# Designing a minibinder for an HTH cro/C1-type domain

The target is an HTH cro/C1-type domain-containing protein, of which the sequence used here may be one domain. The site combines charged helical residues with neighbouring loops.

Target sequence: MAAGYSLAKALKTVRKARGLSQEAFSDVSSRTYMSTLERDLKSPTFYKLAELCEVMEIHPLTLLTLAYAGNSPSKADELLAQVRQELEAVLSERDAAKPRA

The starting design is a helical minibinder of 92 residues: GYSEADLKAYREATEADLNAGEKRLKKVIEKYKDTFPEKTIKRLKDNLNGFEEVRNAKSLEEKIDLYEDLAGDLEYLKKKLPKEAAEILSNQ

Folding the sequences together gives this model.
Amino acid sequence: MAAGYSLAKALKTVRKARGLSQEAFSDVSSRTYMSTLERDLKSPTFYKLAELCEVMEIHPLTLLTLAYAGNSPSKADELLAQVRQELEAVLSERDAAKPRA
Amino acid sequence: GYSEADLKAYREATEADLNAGEKRLKKVIEKYKDTFPEKTIKRLKDNLNGFEEVRNAKSLEEKIDLYEDLAGDLEYLKKKLPKEAAEILSNQ
């Protein structure tokens, strides 16, 4: 993935920024699973990622943006601009493909 | 700078702390296994894996970082436990 940062590092960064221990996630994930994710030994499913983000009170896109951009605000801005452009294109193509009424 | 002897002493002190902490956690589990809810005992037992993770760390920096995470988890658990059990975990 992007050099210098990863999902594991992003997860640990956000968790610590929120003042949360790994055990604080116990309603949705074991302490051991959290540690495994943060040591980059496993990847979470999309659903699991969303559950973890709910505990940390952030949007999953925030976590993913940090994972790809690291601590670079300019890379984060570039990434989010790319996401917006791609989403707009996808939605425009979907609308052009709608059946006639 | 730090000598090889200083680094060895630090590693040995950290290992002693791990062993003492693990012993305290095992004591709580054994003492309260028939008293605490099964979910609570399962959470305590799950934290035993944290001690092994620290022991298996590949560098001193990683070992310290993982130990700090483990210590934070144990502090979180102590706040959820009766005072007597929490004192055992705190070496009090």

All structures and binding outcomes here come from computer prediction, and none is measured in the laboratory. Each mutant is built on the current lead, the best design so far, and compared with it. Substitutions are always in the binder.

1. What happens with L70F and E87A, in binder helices 3 and 4, where neither original residue steadily touches the target? The mutant comes out ahead in the prediction and becomes the current lead. Phe70 packs against target Arg31, while Ala87 makes no lasting contact, and binder Asp46 now lies near the like-charged target Glu23. An aromatic ring suits arginine's flat guanidinium group, which may explain the gain, though neither substitution is tested alone.

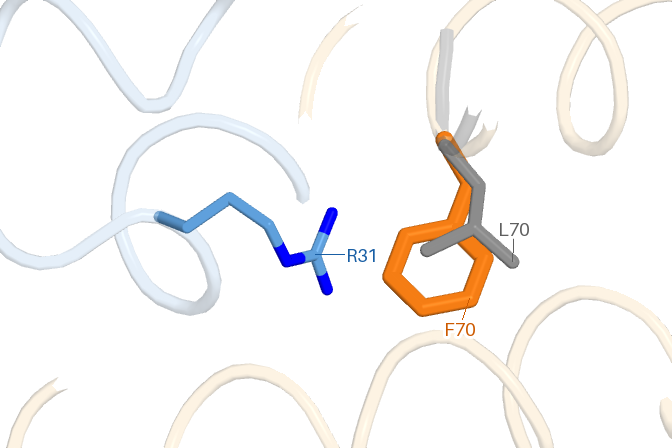
L70F beside target Arg31, with the old side chain gray, the new one orange and target residues blue. Here and below, any dashes link polar atoms that lie close in one sampled model; the text goes by what most predictions agree on, which may be fewer bonds.

2. How do R43M and D46A fare in helix 2? Arg43 forms a salt bridge with target Glu23 and a hydrogen bond with Ser26, while Asp46 hydrogen-bonds to the target backbone at Arg31 and Thr32. The pair is predicted to be strongly deleterious. No reliable binding arrangement emerges, plausibly because methionine and alanine cannot supply those polar side-chain bonds.

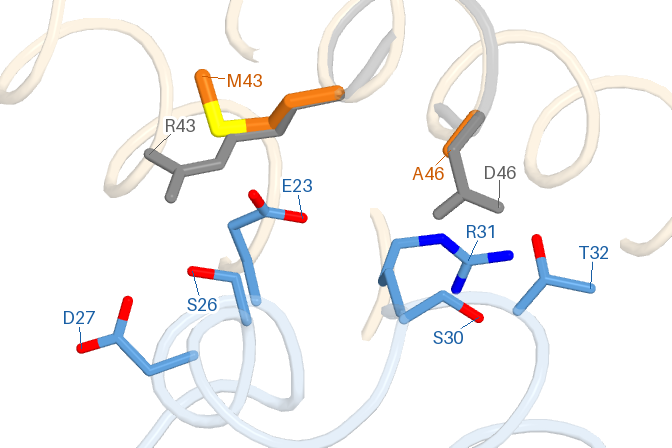
R43M and D46A overlaid on the lead's pose, near target Glu23, Ser26, Arg31 and Thr32.

3. What about D73S with S90A? Asp73, in helix 3, bonds to the target backbone at Gln22 and Glu23 and forms a salt bridge with Arg31; Ser90, in helix 4, has no steady contact. This mutant is predicted to stabilize the complex, and both substitutions are kept. Ser73 gives up the salt bridge but retains the backbone bonds and packs against Glu23 and Arg31. Removing a negative charge beside Glu23 may help, although Ala90, still away from the target, could contribute.

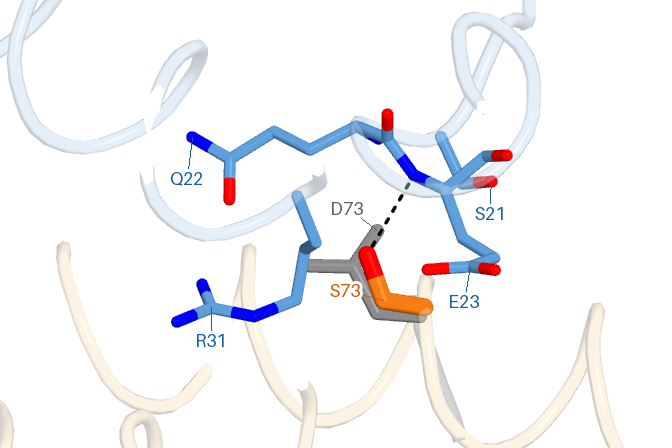
D73S among target Ser21, Gln22, Glu23 and Arg31.

4. What do K39R and F70W do, given that Lys39 in helix 2 pairs with target Asp27 and Phe70 rests on Arg31? The mutant falls far behind in the prediction. Binder Arg39 preserves the salt bridge, and binder Asp46 gains one with Arg31, but Trp70 has no stable hold on the target. The lost ring packing is the likelier cause.

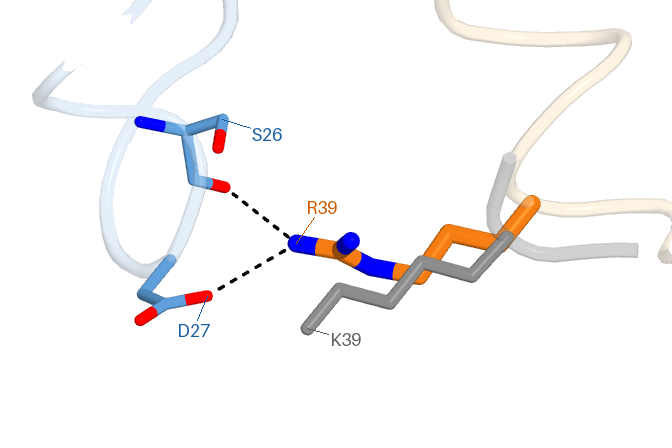
K39R near target Ser26 and Asp27.

5. How does the complex respond to D46H, N49P and G72N? Asp46 and Asn49 both hydrogen-bond to target Thr32, and Gly72, in helix 3, grazes Ser21. The prediction is a severe destabilization, leaving the binder's placement uncertain. Proline tends to disrupt helices and histidine alters the bonding geometry, so damage around Thr32 is plausible, but the three effects cannot be separated.

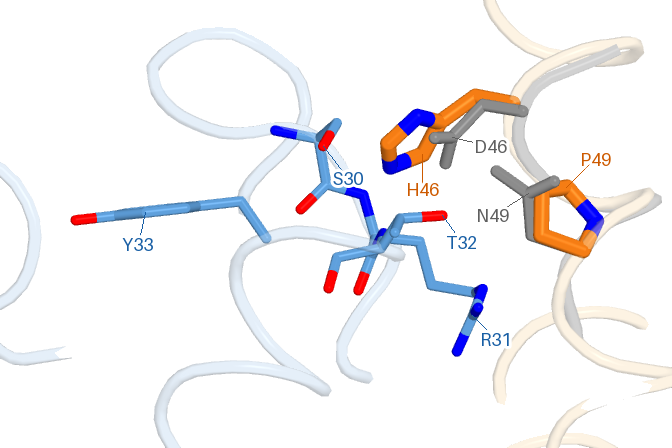
D46H and N49P overlaid on the lead's pose, beside target Ser30 through Tyr33.

6. What follows from L66V, E68Q and Y76L, all in helix 3? Leu66 lies against target Arg39, Tyr76 covers Glu23 and Ala24, and Glu68 has no regular partner. Together they are predicted to be highly deleterious, with no dependable model of the complex. Two packing side chains shrink at once, which may leave gaps at both ends of this helix's contact surface.

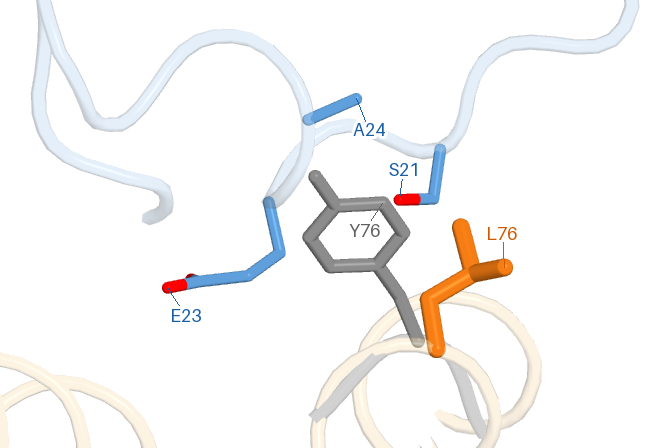
Y76L overlaid on the lead's pose, near target Ser21, Glu23 and Ala24.

7. What is the effect of G50N and D69E? Gly50, in helix 2, brushes target Arg31, and Asp69, in helix 3, forms salt bridges with Lys12, Arg15 and Lys16. This mutant comes out well behind in the prediction and cannot be placed with confidence. Asparagine may crowd Arg31, or the longer glutamate may fit the basic cluster poorly despite keeping the charge.

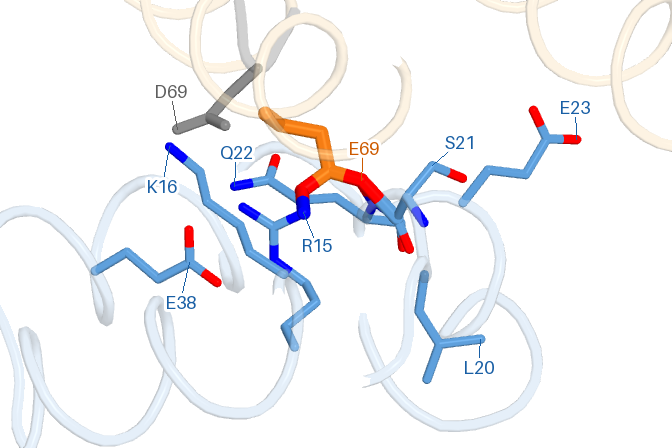
D69E with target Arg15, Lys16, Gln22 and Glu38.

8. Where do E62T, Y67K and G72D leave the design? Of these helix 3 residues, only Gly72 reaches the target, and just lightly, at Ser21. The trio is predicted to be beneficial and joins the current lead. Asp72 still only skims Ser21, and Thr62 and Lys67 find no steady partner, so the contacts do not explain the gain.

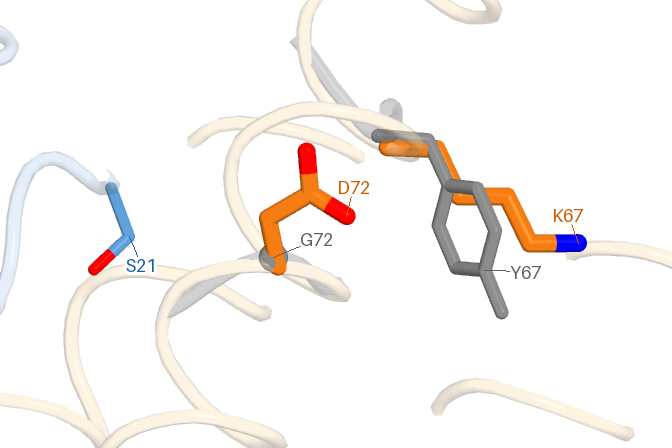
G72D and Y67K, shown with target Ser21.

9. What results from L66Y and F70Y, where the existing side chains pack against target Arg39 and Arg31 respectively? A large destabilization is predicted, and no convincing docked structure appears. Tyrosine adds bulk at position 66 and a hydroxyl at both positions, perhaps more than the space beside these arginines allows.

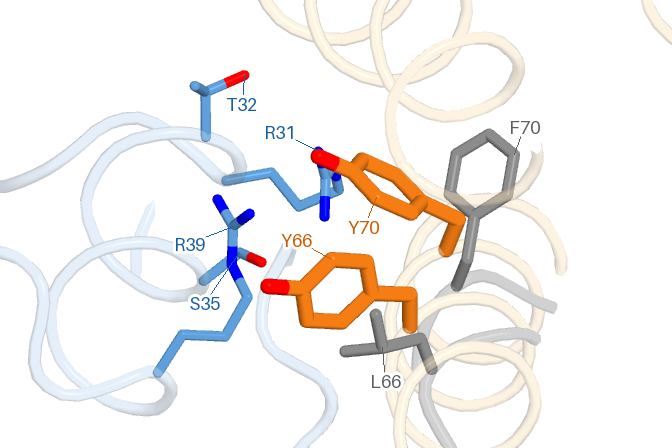
L66Y and F70Y overlaid on the lead's pose, near target Arg31, Ser35 and Arg39.

10. How does E53Y perform alone? Glu53, in helix 2, makes salt bridges with target Arg31 and Arg39 and a hydrogen bond with Ser35. The substitution is predicted to be severely deleterious, and the binding mode becomes unclear. A bulky, neutral ring presumably cannot replace a carboxylate that ties two positive charges together.

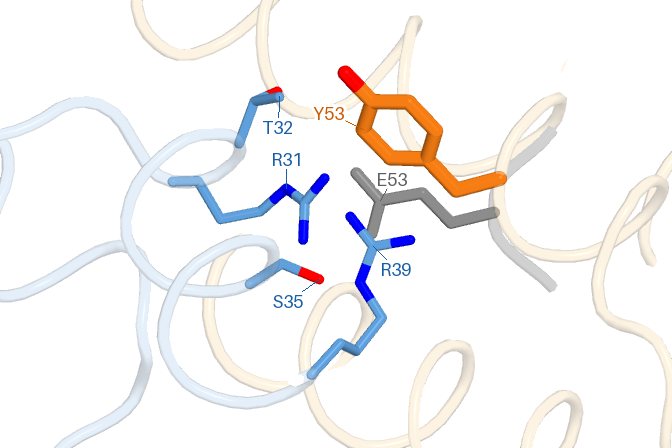
E53Y overlaid on the lead's pose, among target Arg31, Thr32, Ser35 and Arg39.

11. What comes of K39Y and D72S, when Lys39 pairs with target Asp27 and Asp72 only grazes Ser21? The mutant trails far behind in the prediction, without a trustworthy pose. Tyrosine cannot form the salt bridge, a likely cost, though losing the charge at position 72 may matter too.

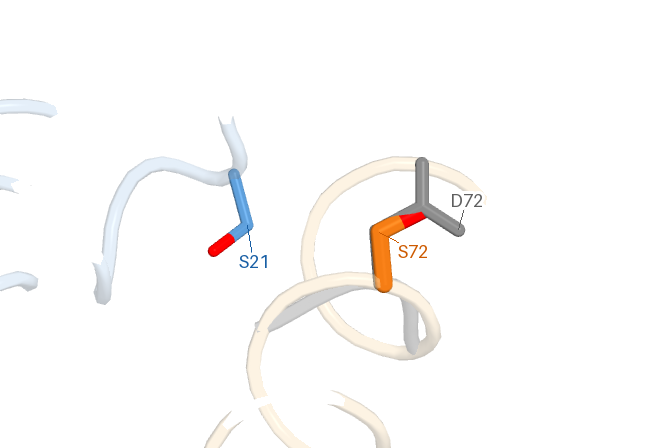
D72S overlaid on the lead's pose, beside target Ser21.

12. What does F70W do by itself, replacing the ring that lies on target Arg31? It is predicted to destabilize the complex greatly. Trp70 again makes no persistent contact, suggesting that the larger indole does not fit where phenylalanine does. This substitution alone could therefore account for the result of mutant 4.

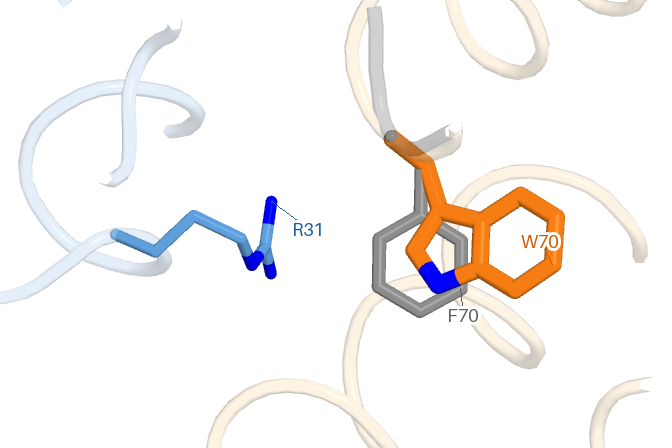
F70W next to target Arg31.

13. What about K39R paired with D65Q? Lys39 forms a salt bridge with target Asp27, and Asp65, in helix 3, forms one with Lys12. The predicted effect is strongly deleterious, and the binder has no well-defined position. Since arginine can keep the Asp27 bridge, as in mutant 4, suspicion falls on the neutral Gln65, although K39R is not cleared.

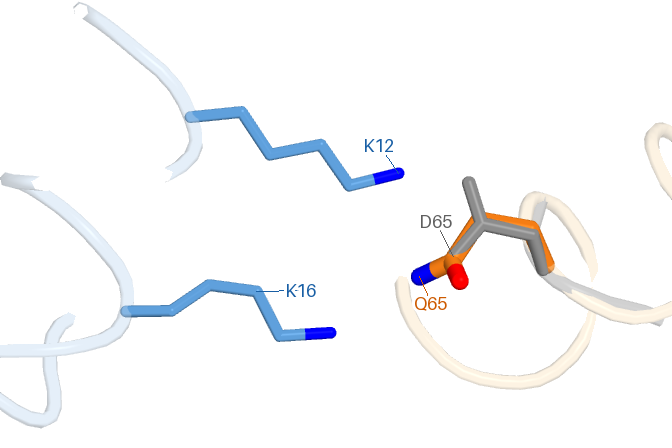
D65Q overlaid on the lead's pose, near target Lys12 and Lys16.

14. How does D65E affect that same residue, the partner of target Lys12? It is predicted to be neutral, so the current lead keeps Asp65. Glu65 maintains the salt bridge, which suggests that charge matters more than side-chain length here.

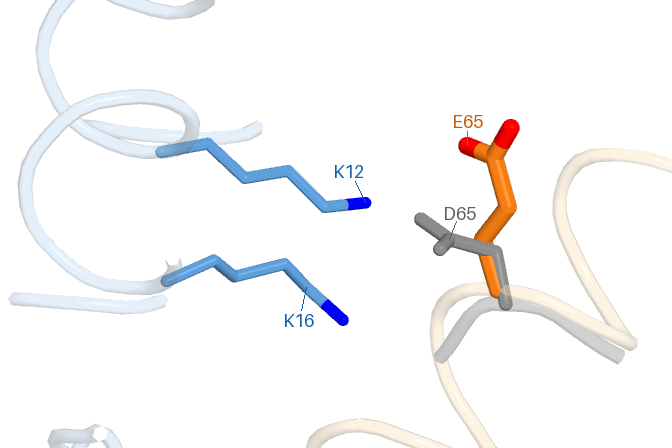
D65E with target Lys12 and Lys16.

15. What happens when R43S, D69E and D72L are combined? Arg43 engages target Glu23 and Ser26, Asp69 bridges Lys12, Arg15 and Lys16, and Asp72 brushes Ser21. In the prediction the mutant comes out far behind, with no credible docking. Ser43 cannot form a salt bridge, and D69E also features in mutant 7, so both are suspects, but neither is isolated.

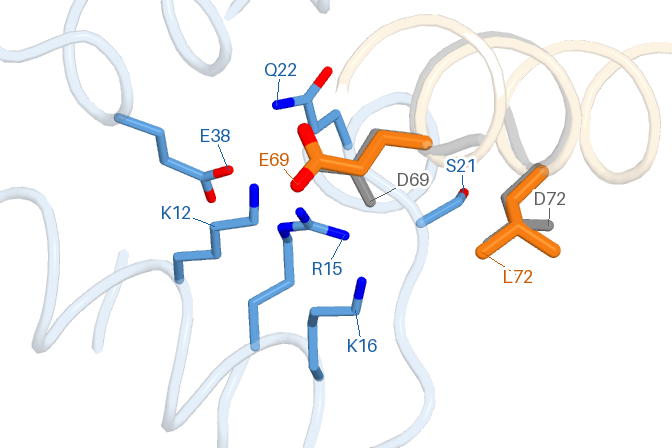
D69E and D72L overlaid on the lead's pose, near target Lys12, Arg15, Lys16 and Ser21.

16. How do D46S, D72L and Y76F fare? Asp46 bonds to target Arg31 and Thr32, Asp72 lightly meets Ser21, and Tyr76 packs on Glu23 and Ala24. They are predicted to destabilize the complex substantially. Leu72 and Phe76 preserve the earlier contacts and binder Arg43 adds packing on Glu23, but Ser46 retains only its main-chain bond to Thr32. The missing carboxylate bonds are a likely cause, consistent with the other mutants that replace Asp46.

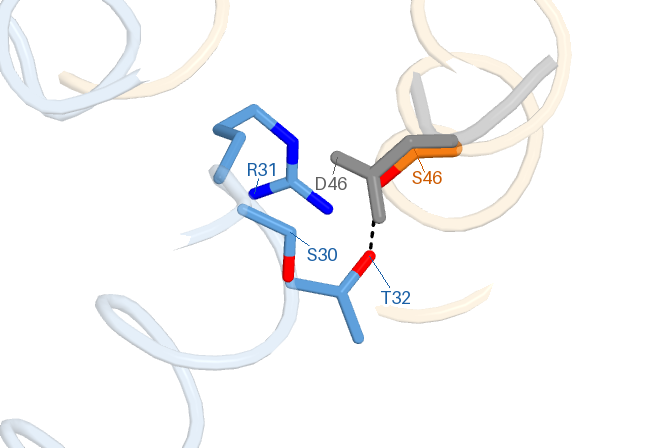
D46S beside target Ser30, Arg31 and Thr32.

17. What do L66F and L77D bring to helix 3, where the leucines contact target Arg39 and Glu23 respectively? The pair is predicted to be very deleterious. Phe66 still packs on Arg39, but Asp77 puts a negative charge against Glu23, and binder Asn47 shifts its hydrogen bond from Glu23 to Arg31. Repulsion is a reasonable explanation, though the larger ring may share the blame.

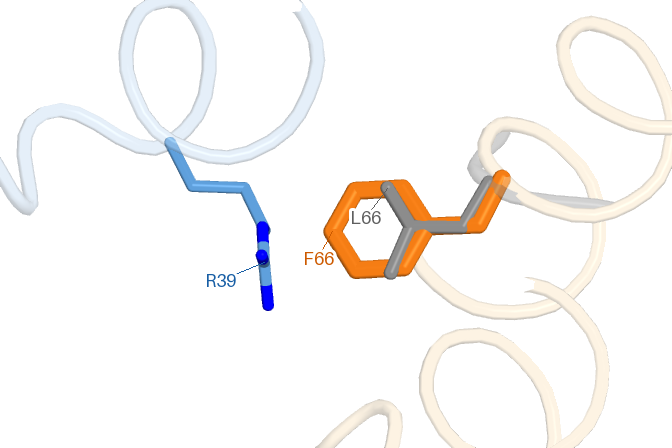
L66F beside target Arg39.

18. What is the effect of K80Q, at a helix 3 position with no steady target contact? This mutant comes out ahead in the prediction and becomes the current lead. Gln80 also stays clear of the target, so the contacts offer no explanation.

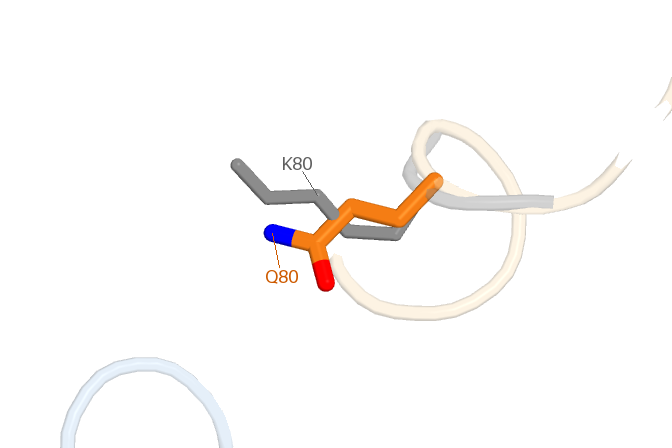
K80Q, with no target residue near enough to be drawn.

The best design overall is mutant 18, which carries E62T, Y67K, L70F, G72D, D73S, K80Q, E87A and S90A. It comes out far ahead of the start in the prediction, with a confidently modelled interface.

Final sequence: GYSEADLKAYREATEADLNAGEKRLKKVIEKYKDTFPEKTIKRLKDNLNGFEEVRNAKSLETKIDLKEDFADSLEYLKKQLPKEAAAILANQ

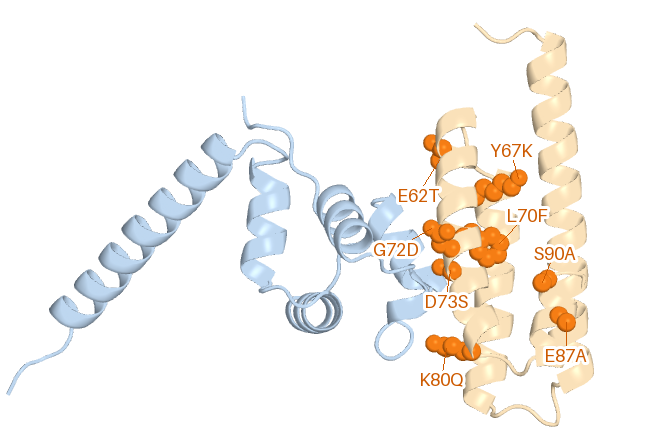
The final complex, with the target pale blue, the binder pale orange and side chains that differ from the start as orange spheres.

What does this target want from a binder? The predictions favor acidic side chains facing its basic residues: binder Glu53 between target Arg31 and Arg39, Asp69 at Lys12, Arg15 and Lys16, and either Asp or Glu at position 65 for Lys12. Binder Lys39 and Arg43 supply the opposite charge for target Asp27 and Glu23.

The favored hydrogen bonds come from binder Asp46 and Asn49 around target Thr32, Asn47 at Glu23, and the small, neutral Ser73 at the backbone of Gln22 and Glu23. Packing comes from binder Phe70 on target Arg31, Leu66 on Arg39, and Tyr76 over Glu23 and Ala24.

The predictions argue most directly against tyrosine at binder position 53 and tryptophan at 70. With less certainty, because these changes come in combinations, they also disfavor removing the charges at 39, 43, 46 or 65, lengthening Asp69, resizing Leu66, putting proline in helix 2, and placing an acid at 77 beside target Glu23.